# Side-chain changes in a minibinder against YceD

The target is the large ribosomal RNA subunit accumulation protein YceD, from Betaproteobacteria.

Target sequence: MRDEDRIDPTTFATKPKVWKGVLKPGELPRVADLVASPEGELRYEVSGFLDKQRRKLVSCIIKGFAQLTCRVSMEDFRYDIDVEDRLVLVDDESALPPIEMESEEEDFVVAEVPLDVRNLVEDAVILALPMIPRKPGIEEVPKVDDKPPRESPFAALKRPK

Starting binder sequence: SALEELLDAFRELMKREDVDKSAGRRMYKKLKKLAKEGLAELRKNNPEMSEEEIEEQIALHLIELLDKRKDFEFKGLRRR

The two are predicted to dock like this:
Amino acid sequence: MRDEDRIDPTTFATKPKVWKGVLKPGELPRVADLVASPEGELRYEVSGFLDKQRRKLVSCIIKGFAQLTCRVSMEDFRYDIDVEDRLVLVDDESALPPIEMESEEEDFVVAEVPLDVRNLVEDAVILALPMIPRKPGIEEVPKVDDKPPRESPFAALKRPK
Amino acid sequence: SALEELLDAFRELMKREDVDKSAGRRMYKKLKKLAKEGLAELRKNNPEMSEEEIEEQIALHLIELLDKRKDFEFKGLRRR
Repeated sequence: MRDEDRIDPTTFATKPKVWKGVLKPGELPRVADLVASPEGELRYEVSGFLDKQRRKLVSCIIKGFAQLTCRVSMEDFRYDIDVEDRLVLVDDESALPPIEMESEEEDFVVAEVPLDVRNLVEDAVILALPMIPRKPGIEEVPKVDDKPPRESPFAALKRPK
Repeated sequence: SALEELLDAFRELMKREDVDKSAGRRMYKKLKKLAKEGLAELRKNNPEMSEEEIEEQIALHLIELLDKRKDFEFKGLRRR
């Protein structure tokens, strides 16, 4: 981890500290596994600060694009990325709220010190990519008359024996 | 319901030792958001469908997503 990529949440204050940069999808190992090409642009701005309740927050704003493979046509296409994540940092798993109580606007995460800004950007991009990439104008409608087998939906993800 | 059963099964998946708990929680919230959006869309476009039918269709859709992207999402959920 490069020194300029280090985030120390113990130094957060009400005035945000900001980390900015530009990455290609190919520079992020887990993102590179998900995209059709290492080329593209991920322009990021990460801010670390304390909110009004003195919580440690990280805001990640990412704009750019990647190349994805359409699961319907199997053609590559440009996918525009425009995402804003807001993370509330906690010290350990015991400080995580019940998941049912989390709002959609903030994610609670257990944070190591120091944080790596590239890891934060990578996580945000992974979550922003579509689960099934489809070119604009191509639509796969679920077949109403086709019903799956009655077996558990997670049989392939499996329950250990 | 089928949708509730699916979401419960994913919560159990998040308890695996090789899953980053924070990543798992964020993915669960993404699945819930996708389900909420899909339910709203189906209700809007299919006023004749019952709530049970709509929930079943959304559950089927999410099952297909998870099956097709199992190793993709698993890689994103792994501990570093």

All structures and binding outcomes here are computed predictions, and none is measured.

## Helix 2 and the target's acidic patch

The first mutant puts M27F and K29N into the starting design, our template until something beats it. Binder M27 only grazes target L127, while K29 forms salt bridges with target E102 and D107 and hydrogen bonds to the backbone of S103 and E106. The predicted effect on binding is strongly detrimental. No reliable pose emerges. Removing a positive charge from an acidic site is the likely cause, though the bulkier F27 may contribute.

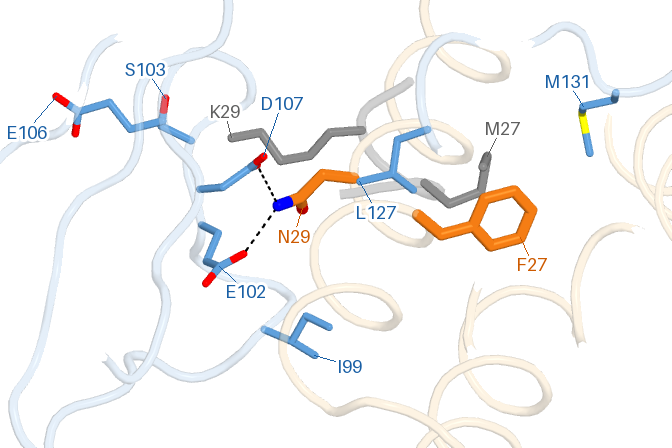
K29N and M27F near target E102, D107 and L127, with old side chains gray, new ones orange and target residues blue. In every panel, a dashed line is a polar contact in that particular model; the text follows the consensus of the predictions, so the two can differ.

K29H changes the same lysine, paired with Q57E on helix 3, where the glutamine brushes target K143 and V144. Carrying both, the binder is expected to bind worse than the template. Its placement is uncertain, but histidine is shorter than lysine and mostly uncharged, so it probably cannot keep the salt bridges. The share due to Q57E is unknown.

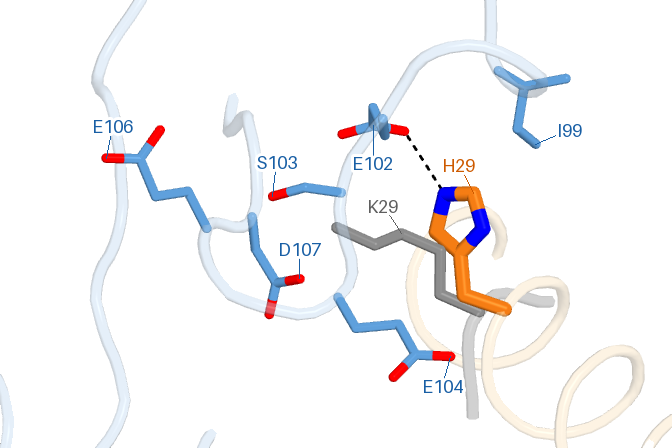
K29H beside target E102, S103, E106 and D107.

Next come R26Y and L60I. Binder R26 bridges target D85 and D107 and lies against L127, whereas L60 has no regular partner. Predicted affinity drops sharply. There is no dependable pose to inspect, although a neutral ring seems a poor substitute for an arginine shared between carboxylates.

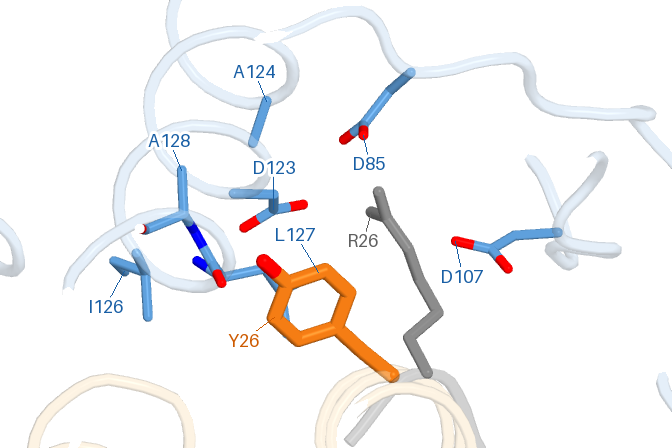
R26Y laid onto the template's pose, near target D85, D107 and L127.

E56D shortens a helix 3 residue that makes no consistent contact with the target. The computed call on binding is neutral. D56 stays out of the interface too, which probably explains the tolerance. Elsewhere, binder K68 approaches the like-charged target R71, and binder A9 and L31 lose their packing on target F154 and M131, respectively.

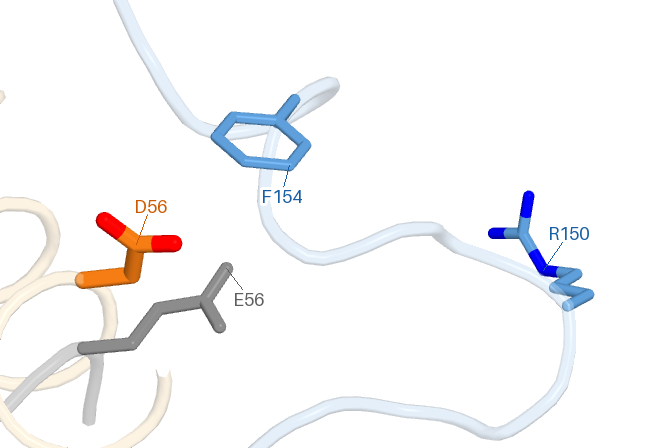
E56D, shown with target R150 and F154.

R26K, on its own, replaces the arginine that pairs with target D85 and D107. This form is predicted to perform worse than the template. It cannot be placed with confidence. Since the charge is preserved, the site probably also needs arginine's reach and its broad, hydrogen-bonding guanidinium group.

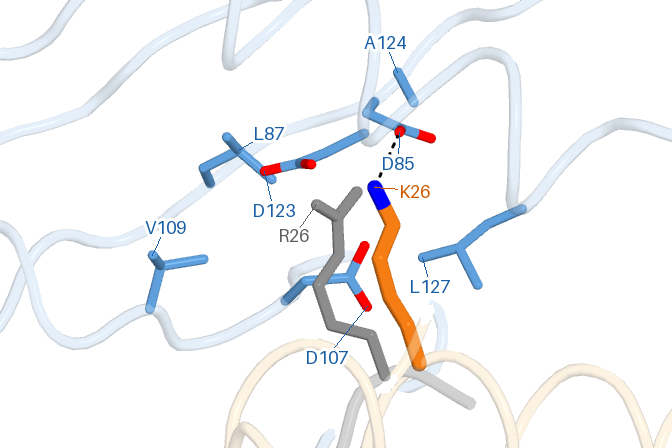
R26K among target D85, D107, V109 and L127.

S22L replaces a serine that sits against target V109 and hydrogen bonds to the backbone of V110. Its modelled effect on binding is detrimental. The pose is unresolved, but leucine has no hydroxyl for that bond and may be too large so close to the target's strand.

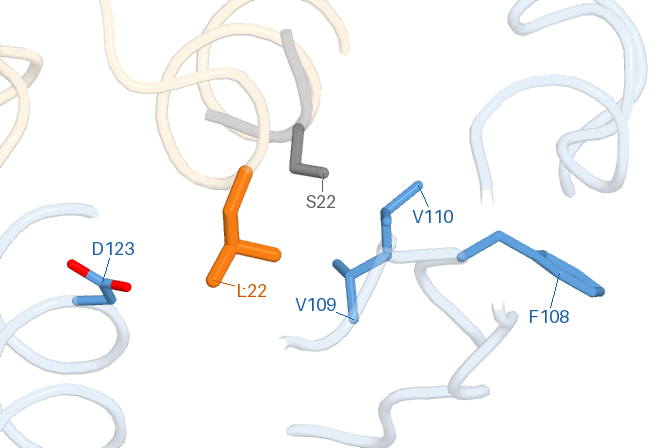
S22L beside target F108, V109 and V110.

I63K and R80H come together. Binder I63 rests on target P153, and the terminal R80 touches target N119, pairs with D123 and sits near the like-charged R30. With these mutations, the binder is expected to bind much like the template. The pose shifts: H80 lies against target R30, K63 has no lasting partner, and helix 1 loses its packing on target F154. Relief of charge repulsion may offset the lost contacts.

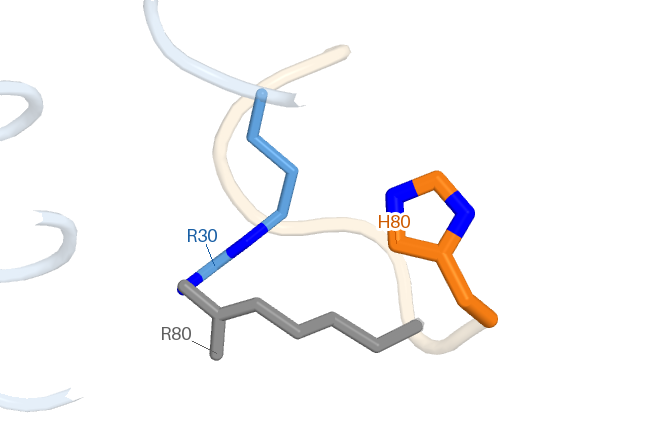
R80H near target R30, with the old binder laid onto the new pose.

S22H and K29N alter both the serine at target V110 and the lysine between target E102 and D107. Predicted affinity falls steeply. No trustworthy pose results, plausibly because two polar anchors go at once. Their separate costs cannot be read from this pair.

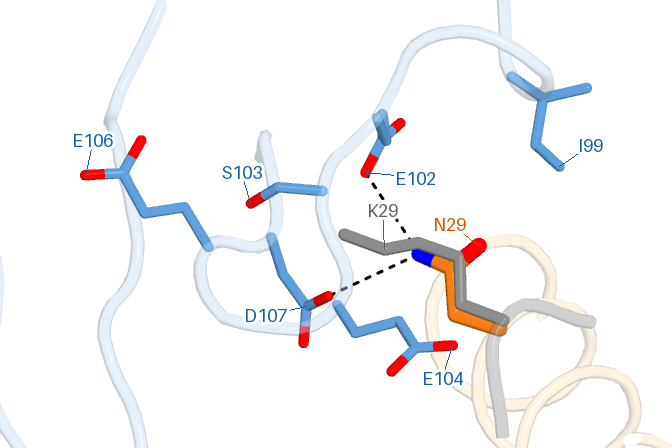
K29N near target E102, S103, E106 and D107.

## Helix 3 and the C-terminal loop

Q57L changes the glutamine that lightly touches target K143 and V144. The prediction for binding comes out neutral. The pose moves, yet L57 only skims V144, so the added hydrophobic surface probably buries too little to matter.

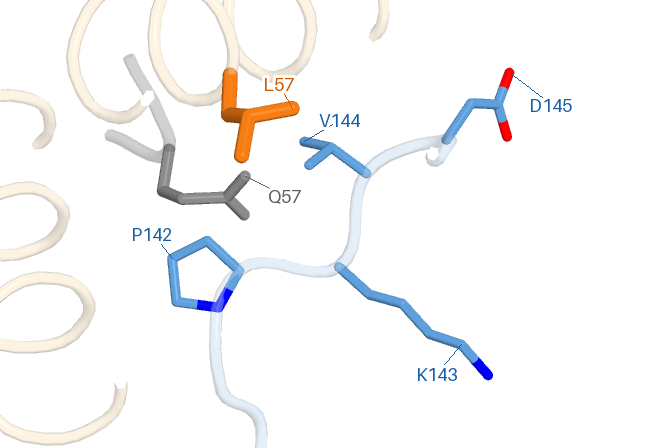
Q57L beside target P142, K143 and V144.

K68D and F74D introduce two aspartates. Binder K68 has marginal contact with target R71 and I132, and F74 has no steady partner. This form is modelled to perform better than the template, and it becomes the new one. In a shifted pose, D68 forms a salt bridge with R71, while D74 stays unengaged. Binder K75 pairs with target D33 and takes over from G76 in making a backbone hydrogen bond to target R30. Reversing the charge opposite R71 is the likeliest benefit, though it is not tested alone.

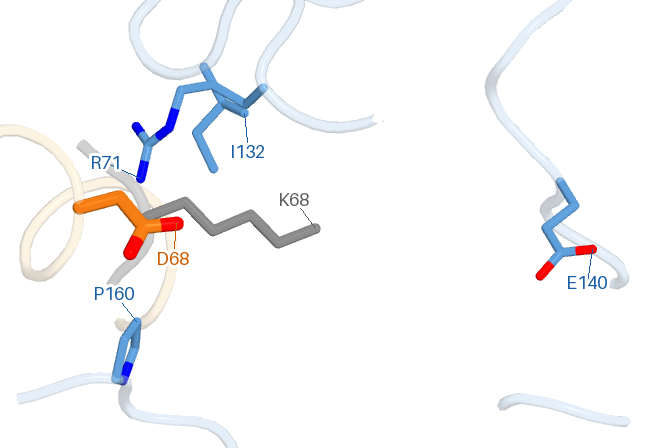
K68D with target R71 and I132.

L34V and R69W both lie near target M131. Binder L34 just reaches it, while R69 packs against it and hydrogen bonds to the backbone of P130 and M131. The predicted effect on binding is neutral, so neither is kept. Both new side chains pack against M131, and W69 also meets the target's own L34. Helix 3 gains contact with target I132 and V144, but binder F72 loses packing and K75 loses its bond to target R30. New nonpolar contact seems to roughly repay what is lost.

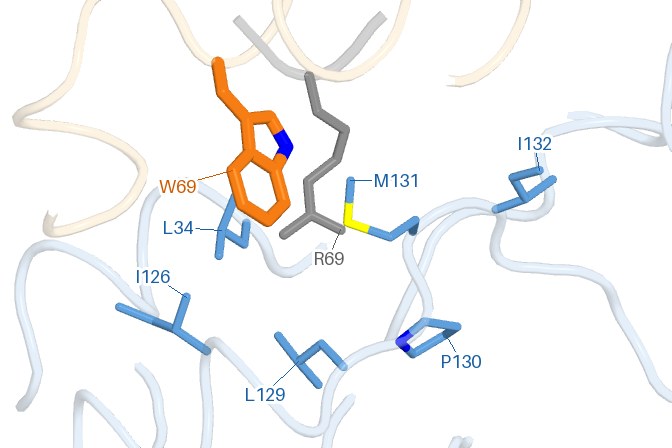
R69W among target L34, P130 and M131.

## The target's surface from L127 to K143

L42Y replaces a helix 2 leucine that leans on target K143. Carrying it, the binder is predicted to bind better than the template, and the mutation is kept. Y42 packs against target V141 and hydrogen bonds to the backbone of P142, suggesting that a ring with a polar tip suits this loop. As the pose adjusts, binder E41 pairs with target R134 and binder L34 settles on target M131. These gains apparently outweigh the losses, which include the bridge from D68 to target R71.

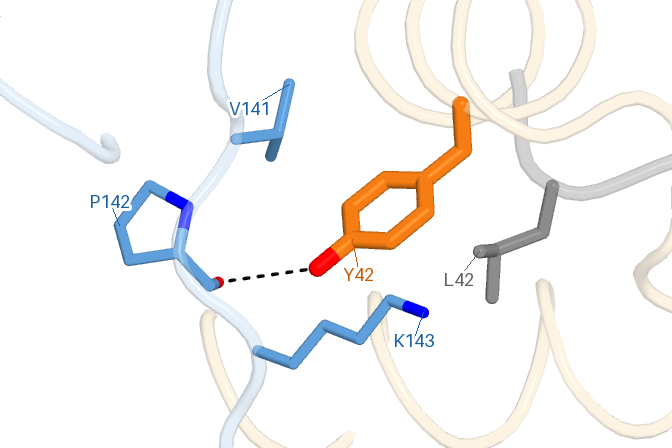
L42Y beside target V141, P142 and K143.

L65Y and K70E follow. In the current template, L65 has no consistent contact and K70 only brushes target D33. Predicted affinity goes up, and both join the template. Y65 lies against target M131 and hydrogen bonds to the backbone of L127, while E70 finds no regular partner. Binder D68 regains target R71 and R69 bonds to the backbone of target L129, although binder D71 nears the like-charged D33. The contacts point to the tyrosine, but E70 could also contribute.

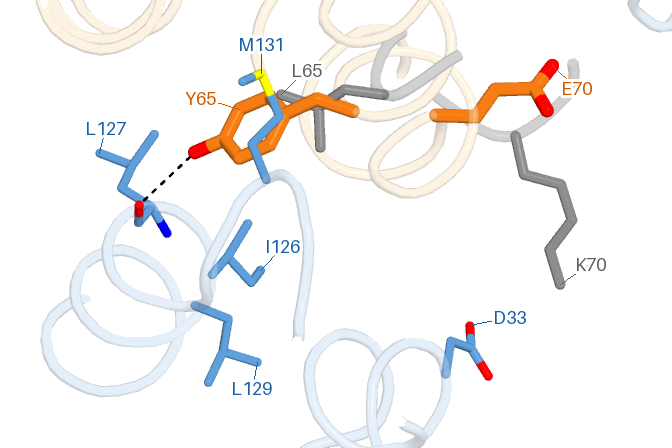
L65Y and K70E with target D33, L127 and M131.

## Around target F154 and M131

D67E lengthens an aspartate that hydrogen bonds to target S152. The computed verdict on binding is neutral, and the template keeps D67. E67 retains that bond and adds salt bridges to target R150 and K158, while binder I63 meets target L157. The contacts alone do not explain the lack of gain, though exposed salt bridges often contribute little.

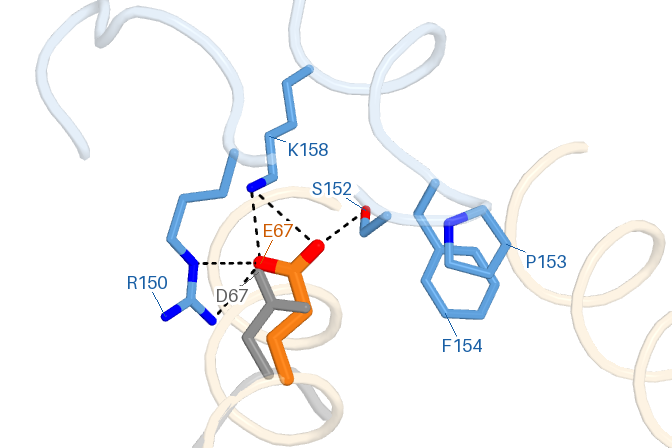
D67E near target R150, S152 and K158.

D74F restores the starting residue at a loop position where aspartate has no stable contact. This form is predicted to outperform the template and replaces it. F74 now packs against target P153 and F154, and binder R78 gains a salt bridge to target D123. An aromatic ring plausibly suits that nonpolar pair. The same phenylalanine had no steady partner earlier, so its value seems to depend on the pose.

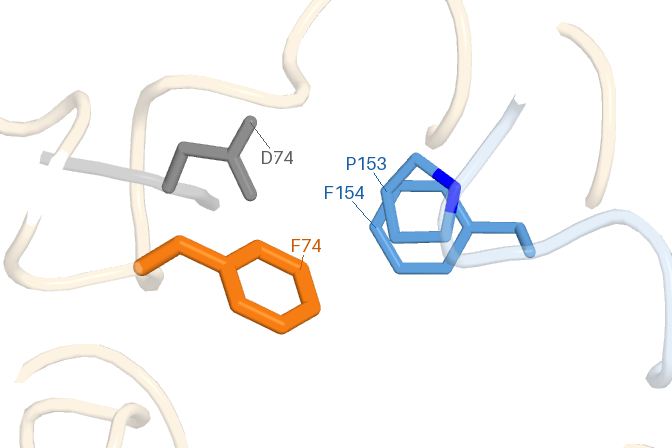
D74F beside target P153 and F154.

K21N and Y65A shorten two side chains. Binder K21 rests on target E93 and L96, and Y65 engages target M131 and the L127 backbone. The modelled effect on binding is severely detrimental, so the template stands. In a shifted pose, N21 keeps only E93, and A65 touches M131 but lacks the hydrogen bond. Binder H61 and L62 leave M131 as L66 and R69 move onto it. Losing the tyrosine probably matters, but N21 may share the blame.

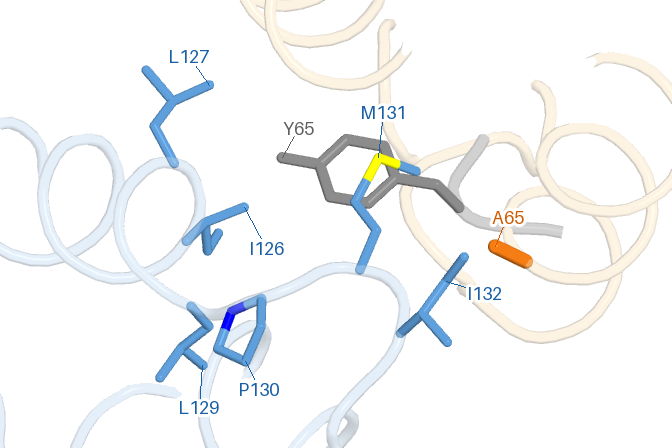
Y65A near target L127, L129 and M131.

## The interface as a whole

The best design is the template that results from D74F. It differs from the start by L42Y, L65Y, K68D and K70E, and is predicted to bind far better, with a confidently modelled interface.

Its sequence: SALEELLDAFRELMKREDVDKSAGRRMYKKLKKLAKEGLAEYRKNNPEMSEEEIEEQIALHLIEYLDDREDFEFKGLRRR

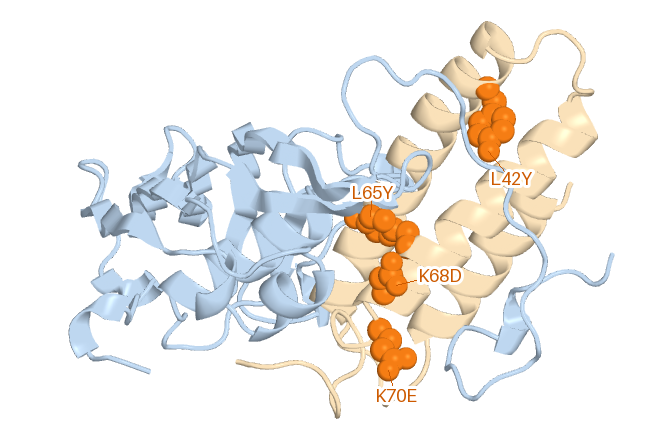
The whole final complex, with the target pale blue, the binder pale orange and side chains that differ from the start as orange spheres.

On binder helix 2, the predictions favor arginine at 26 for target D85 and D107, lysine at 29 for target E102 and D107, and a small hydrogen-bonding serine at 22 against the V110 backbone. Binder R25 also pairs with E102, though it is never varied.

They also favor tyrosines at binder positions 42 and 65, which can combine packing with bonds to the target's backbone, although Y42 retains only its V141 packing in the final model. An acid at 68 suits target R71, and an aromatic at 74 suits target P153 and F154. The evidence for 65 and 68 comes from paired mutations and is less direct.

The predictions argue against adding bulk at binder position 22, removing the charge at 29, replacing R26 even with lysine, or trimming K21 and Y65 together. Changes at the fringe, such as E56D and Q57L, and the extra salt bridges of D67E bring no predicted gain.